The target is a DUF4232 domain-containing protein from Streptomyces.

Target sequence: MLEDGGTTATIVLMNKGSYSCRIGGFPGVDLTSMNGDERWSLVRSSQKWSPVEVEAGQSTEFTLNLAFTGEQEGLYQPAWVEITPPDETKALKIEWPWETGTLVDQRSATHPGTFVNPIG

Starting binder sequence: GLILEHNADGSIEIFDEDLPDFAPVADREETRDGDTVTVSVTVNGRRRRFRAENADEDVRFRIRIR

Predicted structure:
């Protein structure tokens, strides 16, 4: 039985370049399993957004909604998360950093509880 | 909770937001194996492990996860 159906994680994007950049919209967020057979590209929420200017040394952020579950069926267990900032082609790839790592498998869902919110 | 900061060169910094001034966590060890960086730290007497892949040096953004 699901307890609360979701948790919000905040991901901060820190501009470590030398120039301001204008950024907005939805980062690409892709989950993969340990062996790469079960890729999940997260859907975007319907939240509205506007571009923001991020000066060198400054940051912006976005959130993920993550539908964690304690159930024994319908599970997805991510091993890696890849984050691609808007207008970038290269991802930042990190091993799944949350201690509780089991999501409801909603790769086929139209309205999943696991999704990406926009920058800003 | 922990704050994970992933740098373009693959390095990982970990801070504990419950410590004064977000002090760095204890007993940090870093190892590199090919394109993978692994950082281990001690939090409340437990070892925690975080891994990341090296990123291209011209990636403009770093990630902080809460």
């Amino acid at each position: 039985m699901l307890e609360d159906g979701g948790t919000t994680a905040t991901i901060v994007l820190m501009n470590k370049g030398s120039y301001s950049c204008r950024i907005g919209g939805f980062p690409g967020v892709d989950l993969t399993s340990m062996n790469g057979d079960e890729r999940w590209s997260l859907v975007r929420s319907s939240q509205k957004w506007s571009p923001v200017e991020v000066e060198a040394g400054q940051s912006t952020e976005f959130t993920l909604n993550l539908a964690f579950t304690g159930e024994q069926e319908g599970l997805y267990q991510p091993a890696w998360v890849e984050i691609t900032p808007p207008d970038e082609t290269k991802a930042l790839k990190i091993e799944w950093p949350w201690e509780t790592g089991t999501l409801v498998d909603q790769r086929s869902a139209t309205h999943p509880g696991t999704f990406v919110n926009p920058i800003g | 909770g922990l704050i994970l900061e992933h740098n373009a060169d693959g390095s990982i910094e970990i801070f504990d937001e419950d410590l004064p001034d977000f002090a760095p966590v204890a007993d940090r060890e870093e190892t590199r194996d090919g394109d993978t960086v692994t950082v281990s730290v001690t939090v409340n007497g437990r070892r925690r492990r975080f891994r990341a892949e090296n990123a291209d040096e011209d990636v403009r953004f770093r990630i902080r996860i809460r």

Every structure and binding effect described here is computed, not measured.

Problem: Round 1 makes the binder mutations E53D and F61A. E53 pairs backbones and forms a salt bridge with target K93, while F61 nestles among target L13, M14, N15, C21, I23 and P85. What happens?

Solution: The predicted effect is strongly negative, and no reliable binding arrangement emerges. Alanine probably leaves a hydrophobic hollow, and aspartate may not reach K93, but their effects cannot be separated.

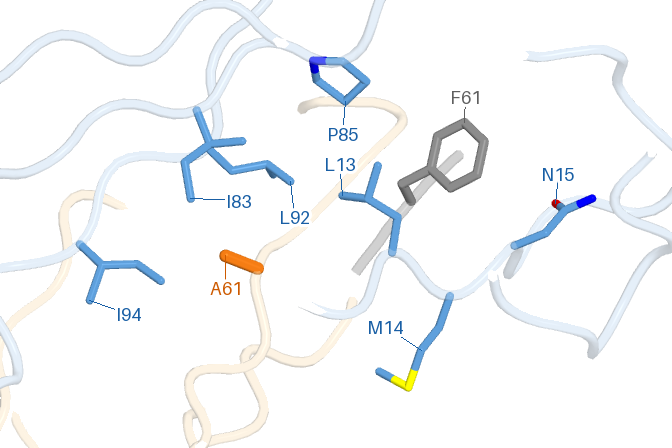
F61A near target L13, M14, N15 and P85, with the old side chain gray, the new one orange and target residues blue. Only one of the repeated predictions is pictured each time, with dashes for its possible hydrogen bonds; only those that persist from model to model count as bonds in the text.

Problem: Round 2 tries L4K and R64H. Binder L4 touches target I94; R64 lies against target V12 and M14 and hydrogen-bonds to V12's backbone. How does the pair fare?

Solution: It is expected to be a weaker binder, and its placement is uncertain. A charge beside I94 or a shorter reach across M14 could be responsible.

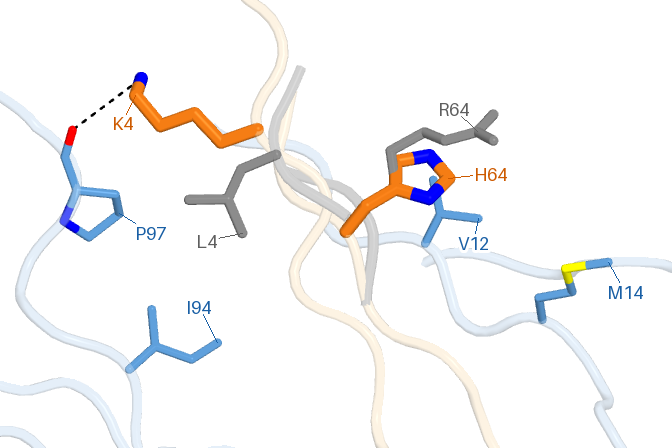
R64H and L4K with target V12, M14, I94 and P97.

Problem: Binder R48 forms a salt bridge with target E99. What does R48N do in round 3?

Solution: The predicted effect is large and negative, with no dependable pose. Short, neutral asparagine cannot make that salt bridge, which suggests the charge pair matters.

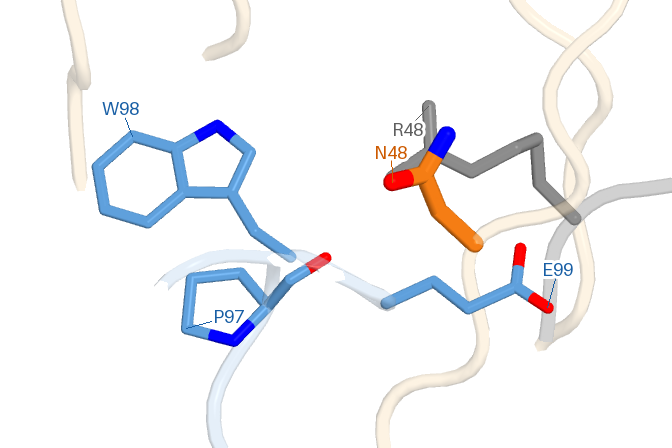
R48N beside target P97, W98 and E99.

Problem: Round 4 combines E53R, at the binder's contact with target W80 and K93, and I63M, where isoleucine meets target I11, I83, L92 and I94. What follows?

Solution: A weaker binder is expected, and its docking is unresolved. Arginine may repel K93, or flexible methionine may fit the hydrophobic patch less snugly.

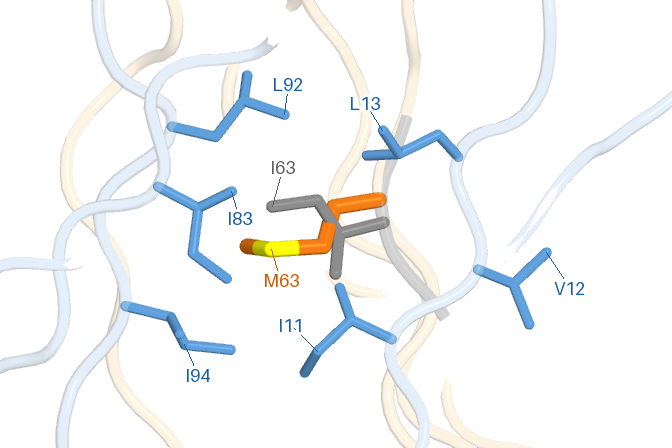
I63M among target I11, I83, L92 and I94.

Problem: Round 5 introduces H6Y and R51Y. Binder H6 touches target L92 and I94; R51 rests on target W80 and holds target E95 through its backbone and a salt bridge. How do the tyrosines do?

Solution: The predicted effect is sharply negative, with no trustworthy pose. Losing the charge opposite E95 is plausible as a cause, though this round cannot single out either mutation.

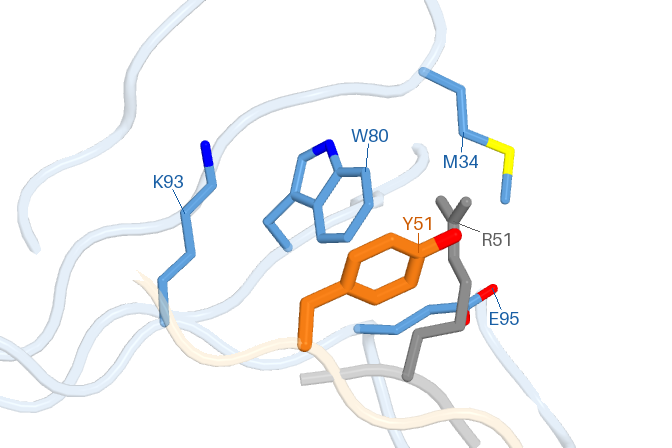
R51Y near target W80, K93 and E95.

Problem: Round 6 pairs I63F, in the patch around target I83 and L92, with R66D, whose arginine makes a backbone hydrogen bond with target T10. What is the effect?

Solution: This variant is expected to be a weaker binder and has no settled placement. The ring may crowd the patch, or the reversed charge may be unwelcome.

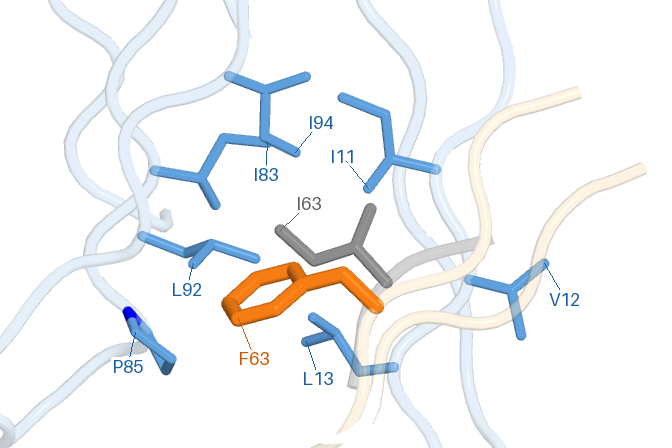
I63F among target I11, I83, L92 and I94.

Problem: Round 7 tests F50Y and E53L. Binder F50 only grazes target E95 and P97, while E53 contacts target W80 and K93. How does this compare?

Solution: A much weaker binder is expected, without a credible pose. Leucine gives up the salt bridge to K93, but the added hydroxyl at position 50 may also contribute.

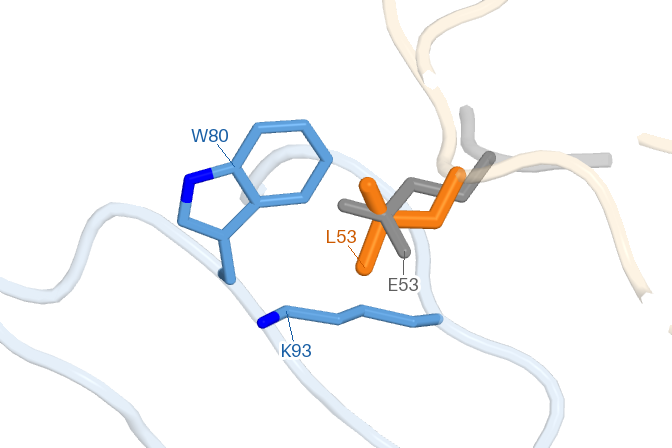
E53L beside target W80 and K93.

Problem: Round 8 makes L4F and R48L, replacing the binder residues that meet target I94 and E99, respectively. What do these hydrophobic side chains bring?

Solution: The predicted effect is strongly negative, and the docking is uncertain. As with R48N, the charge facing E99 disappears, a likely cause, although L4F may add to the loss.

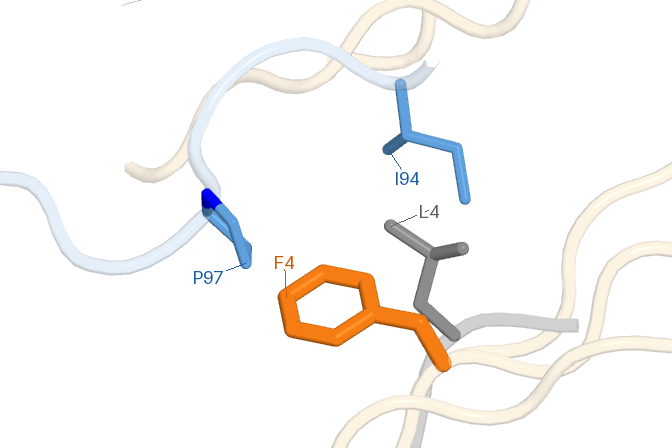
L4F near target I94 and P97.

Problem: Binder R60 has a backbone hydrogen bond with target K16 and a salt bridge with target E88. What does R60S do in round 9?

Solution: The predicted effect is about neutral. The binder shifts, and S60 touches target M14 and K16, pairing backbones with M14. Binder E53 loses its salt bridge, while new contacts from binder R48 and F50 to target P97 may compensate. The starting design remains the running best.

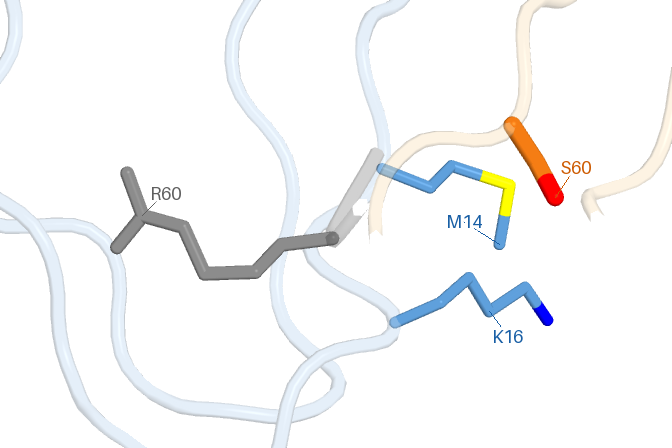
R60S with target M14 and K16.

Problem: Round 10 tries R62K. Binder R62 pairs backbones with target M14 and lies against both M14 and the like-charged target K16. Does lysine change anything?

Solution: Predicted binding is essentially unchanged, and the mutation is not kept. K62 leaves K16 but retains the backbone bond and contact with M14, which either long side chain seems able to supply.

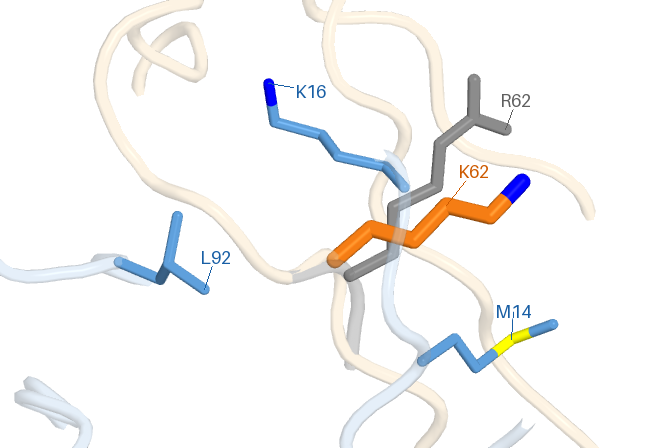
R62K near target M14, K16 and L92.

Problem: Round 11 makes R51Y alone, at the binder's contact with target W80 and E95. What is the result?

Solution: It is expected to be a far weaker binder, with no reliable pose. This mutation is enough to produce a loss like that of round 5, probably because tyrosine cannot pair charges with E95.

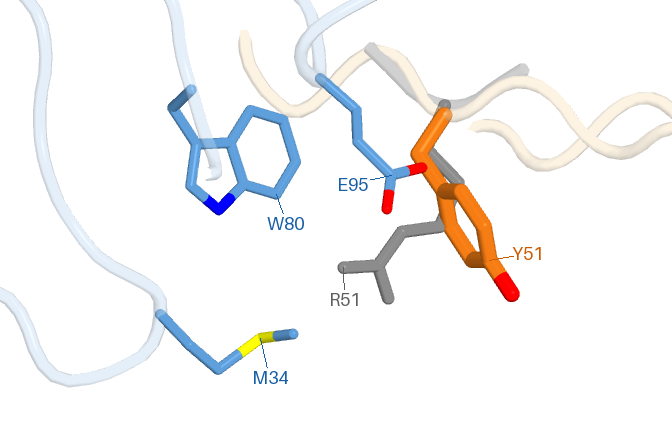
R51Y near target M34, W80 and E95.

Problem: Round 12 combines A55G and I65L. Binder A55 brushes target L92, and I65 sits against target P97 and W98. What do these modest mutations do?

Solution: The predicted effect is negative, and the placement is unclear. Glycine may loosen the loop, or leucine's different branching may fit less well.

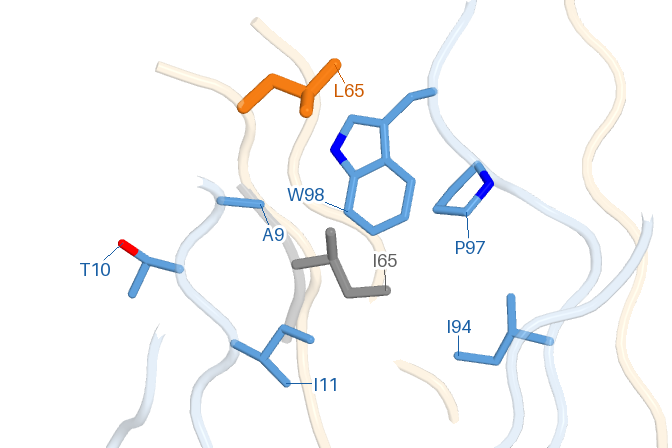
I65L near target I11, I94, P97 and W98.

Problem: In a binder loop, V59 leans on target K90 and L92. How does V59S fare in round 13?

Solution: It is expected to be a stronger binder and becomes the running best. S59 hydrogen-bonds to target E88 and, through backbone, to target K16, while binder R60 gains hydrogen bonds to target P86 and E88. A small polar residue seems to settle the loop against these partners, outweighing the lost salt bridges from binder D56 and D58 to K90.

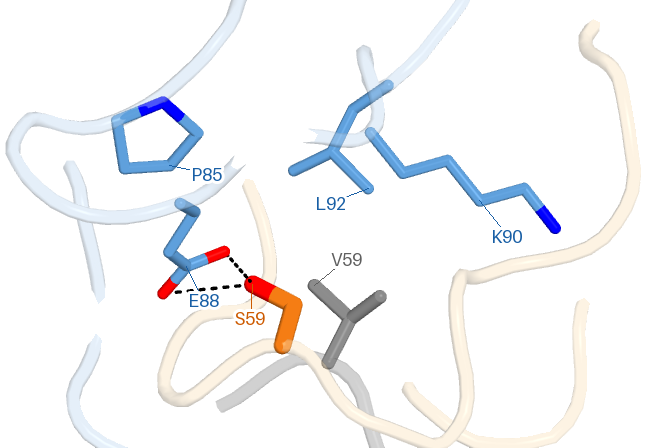
V59S with target P85, E88, K90 and L92.

Problem: Round 14 adds F50Y to the running best, where binder F50 lightly touches target E95 and P97. What does a hydroxyl do here?

Solution: The predicted effect is negative. Y50 makes the same faint contacts, so they do not explain the loss.

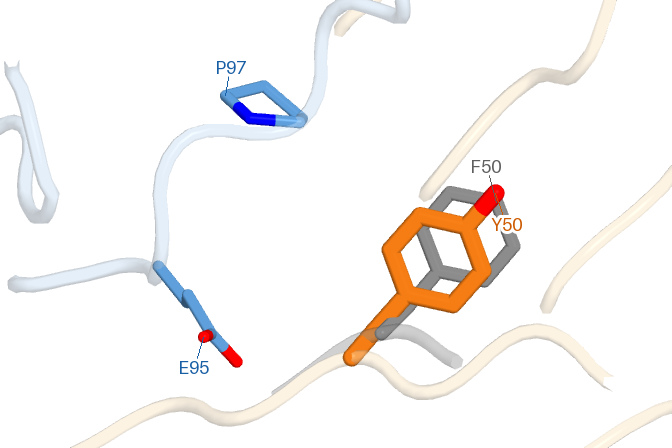
F50Y near target E95 and P97.

Problem: Round 15 brings H6Y and N7D. In the running best, binder H6 just skims target I94, and N7 has no lasting target contact. What happens?

Solution: A much stronger binder is expected, and both mutations join V59S in the running best. Y6 rests against I94, and binder D7 and D58 both gain salt bridges with target K16. Fuller hydrophobic contact and better charge matching may each help; neither mutation is tested alone.

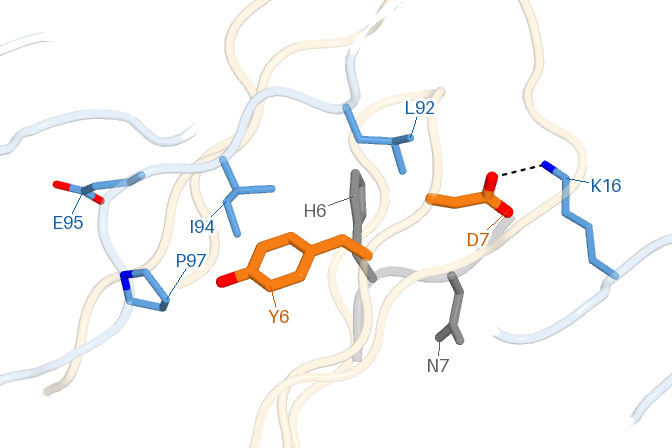
H6Y and N7D with target K16, L92 and I94.

Problem: Round 16 tries E53Q and F61I. Binder E53 still forms its salt bridge with target K93, and F61 fills the site between target L13, I23 and P85. How does the pair compare?

Solution: The predicted effect is large and negative. Q53 keeps the backbone bond and its contacts with target W80 and K93 but loses the salt bridge. I61 retains only L13 and P85, and binder D58 releases target K16. Both the missing charge and the underfilled site are plausible causes.

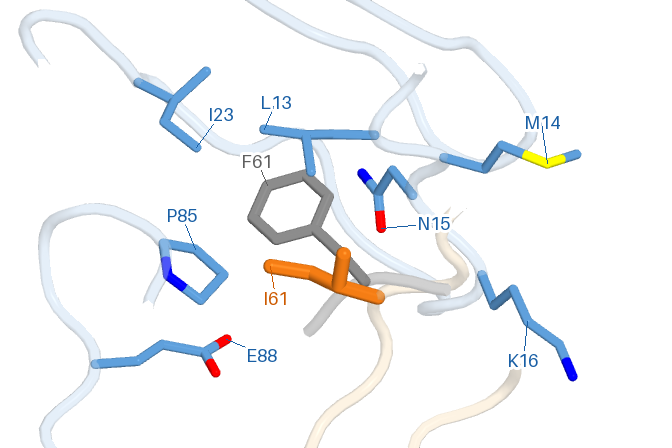
F61I near target L13, M14, N15, I23 and P85.

Problem: Round 17 makes E17D and D58G. Binder E17 has no steady contact with the target, while D58 forms a salt bridge with target K16. What is the outcome?

Solution: The predicted effect is roughly neutral, and neither mutation is carried forward. Neither new residue holds a target contact. The D58 salt bridge appears dispensable, perhaps because binder D7 also pairs with K16.

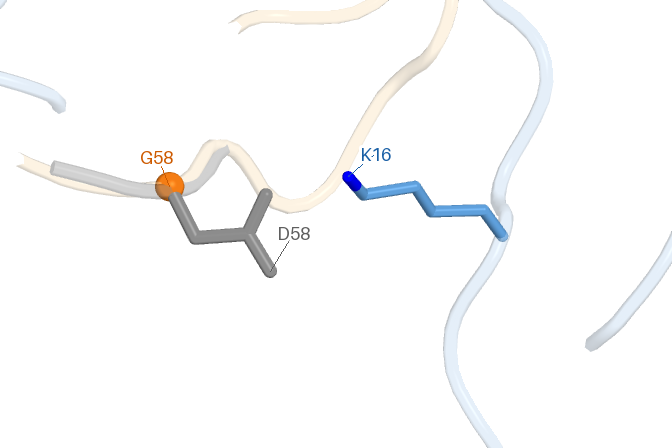
D58G beside target K16.

The overall best design comes from round 15 and carries H6Y, N7D and V59S. It is expected to be a far stronger binder than the start, and its interface is modelled with confidence.

Final binder sequence: GLILEYDADGSIEIFDEDLPDFAPVADREETRDGDTVTVSVTVNGRRRRFRAENADEDSRFRIRIR

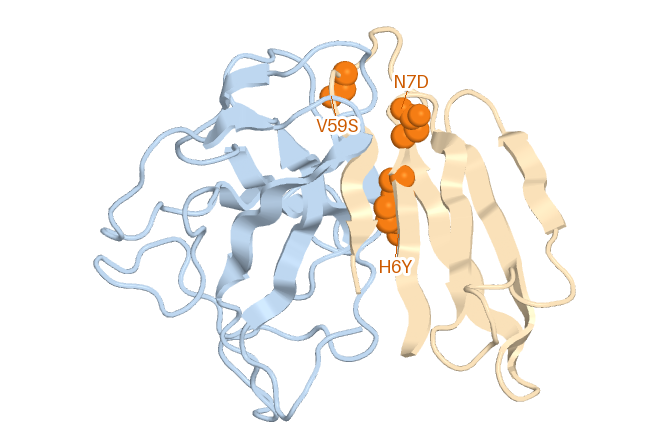
The final complex, with the target pale blue, the binder pale orange and side chains that differ from the start as orange spheres.

The predictions favor a binder whose strands pair with the target's backbone on both sides of a hydrophobic patch: binder R51 and E53 along target E95 and K93, and binder R62 and R64 along target M14 and V12. Between them, the favored design keeps a large aromatic residue at 61 against target L13, I23 and P85, and isoleucines at 63 and 65 against target L92 and W98, respectively. These positions, like the acidic 53, are changed only alongside others, so their individual importance is inferred.

Around that core, the predictions favor arginine at binder position 51 facing target E95, serine at 59 near target E88, and tyrosine at 6 together with aspartate at 7, meeting target I94 and K16. Arginine at 48 matters in the starting design, although its salt bridge with target E99 is not among the final contacts. Binder positions 58, 60 and 62 tolerate the replacements tried. The predictions argue against removing the positive charge at 48 or 51, adding a hydroxyl to F50 and, less certainly, shrinking F61 or losing the charge pair between binder E53 and target K93.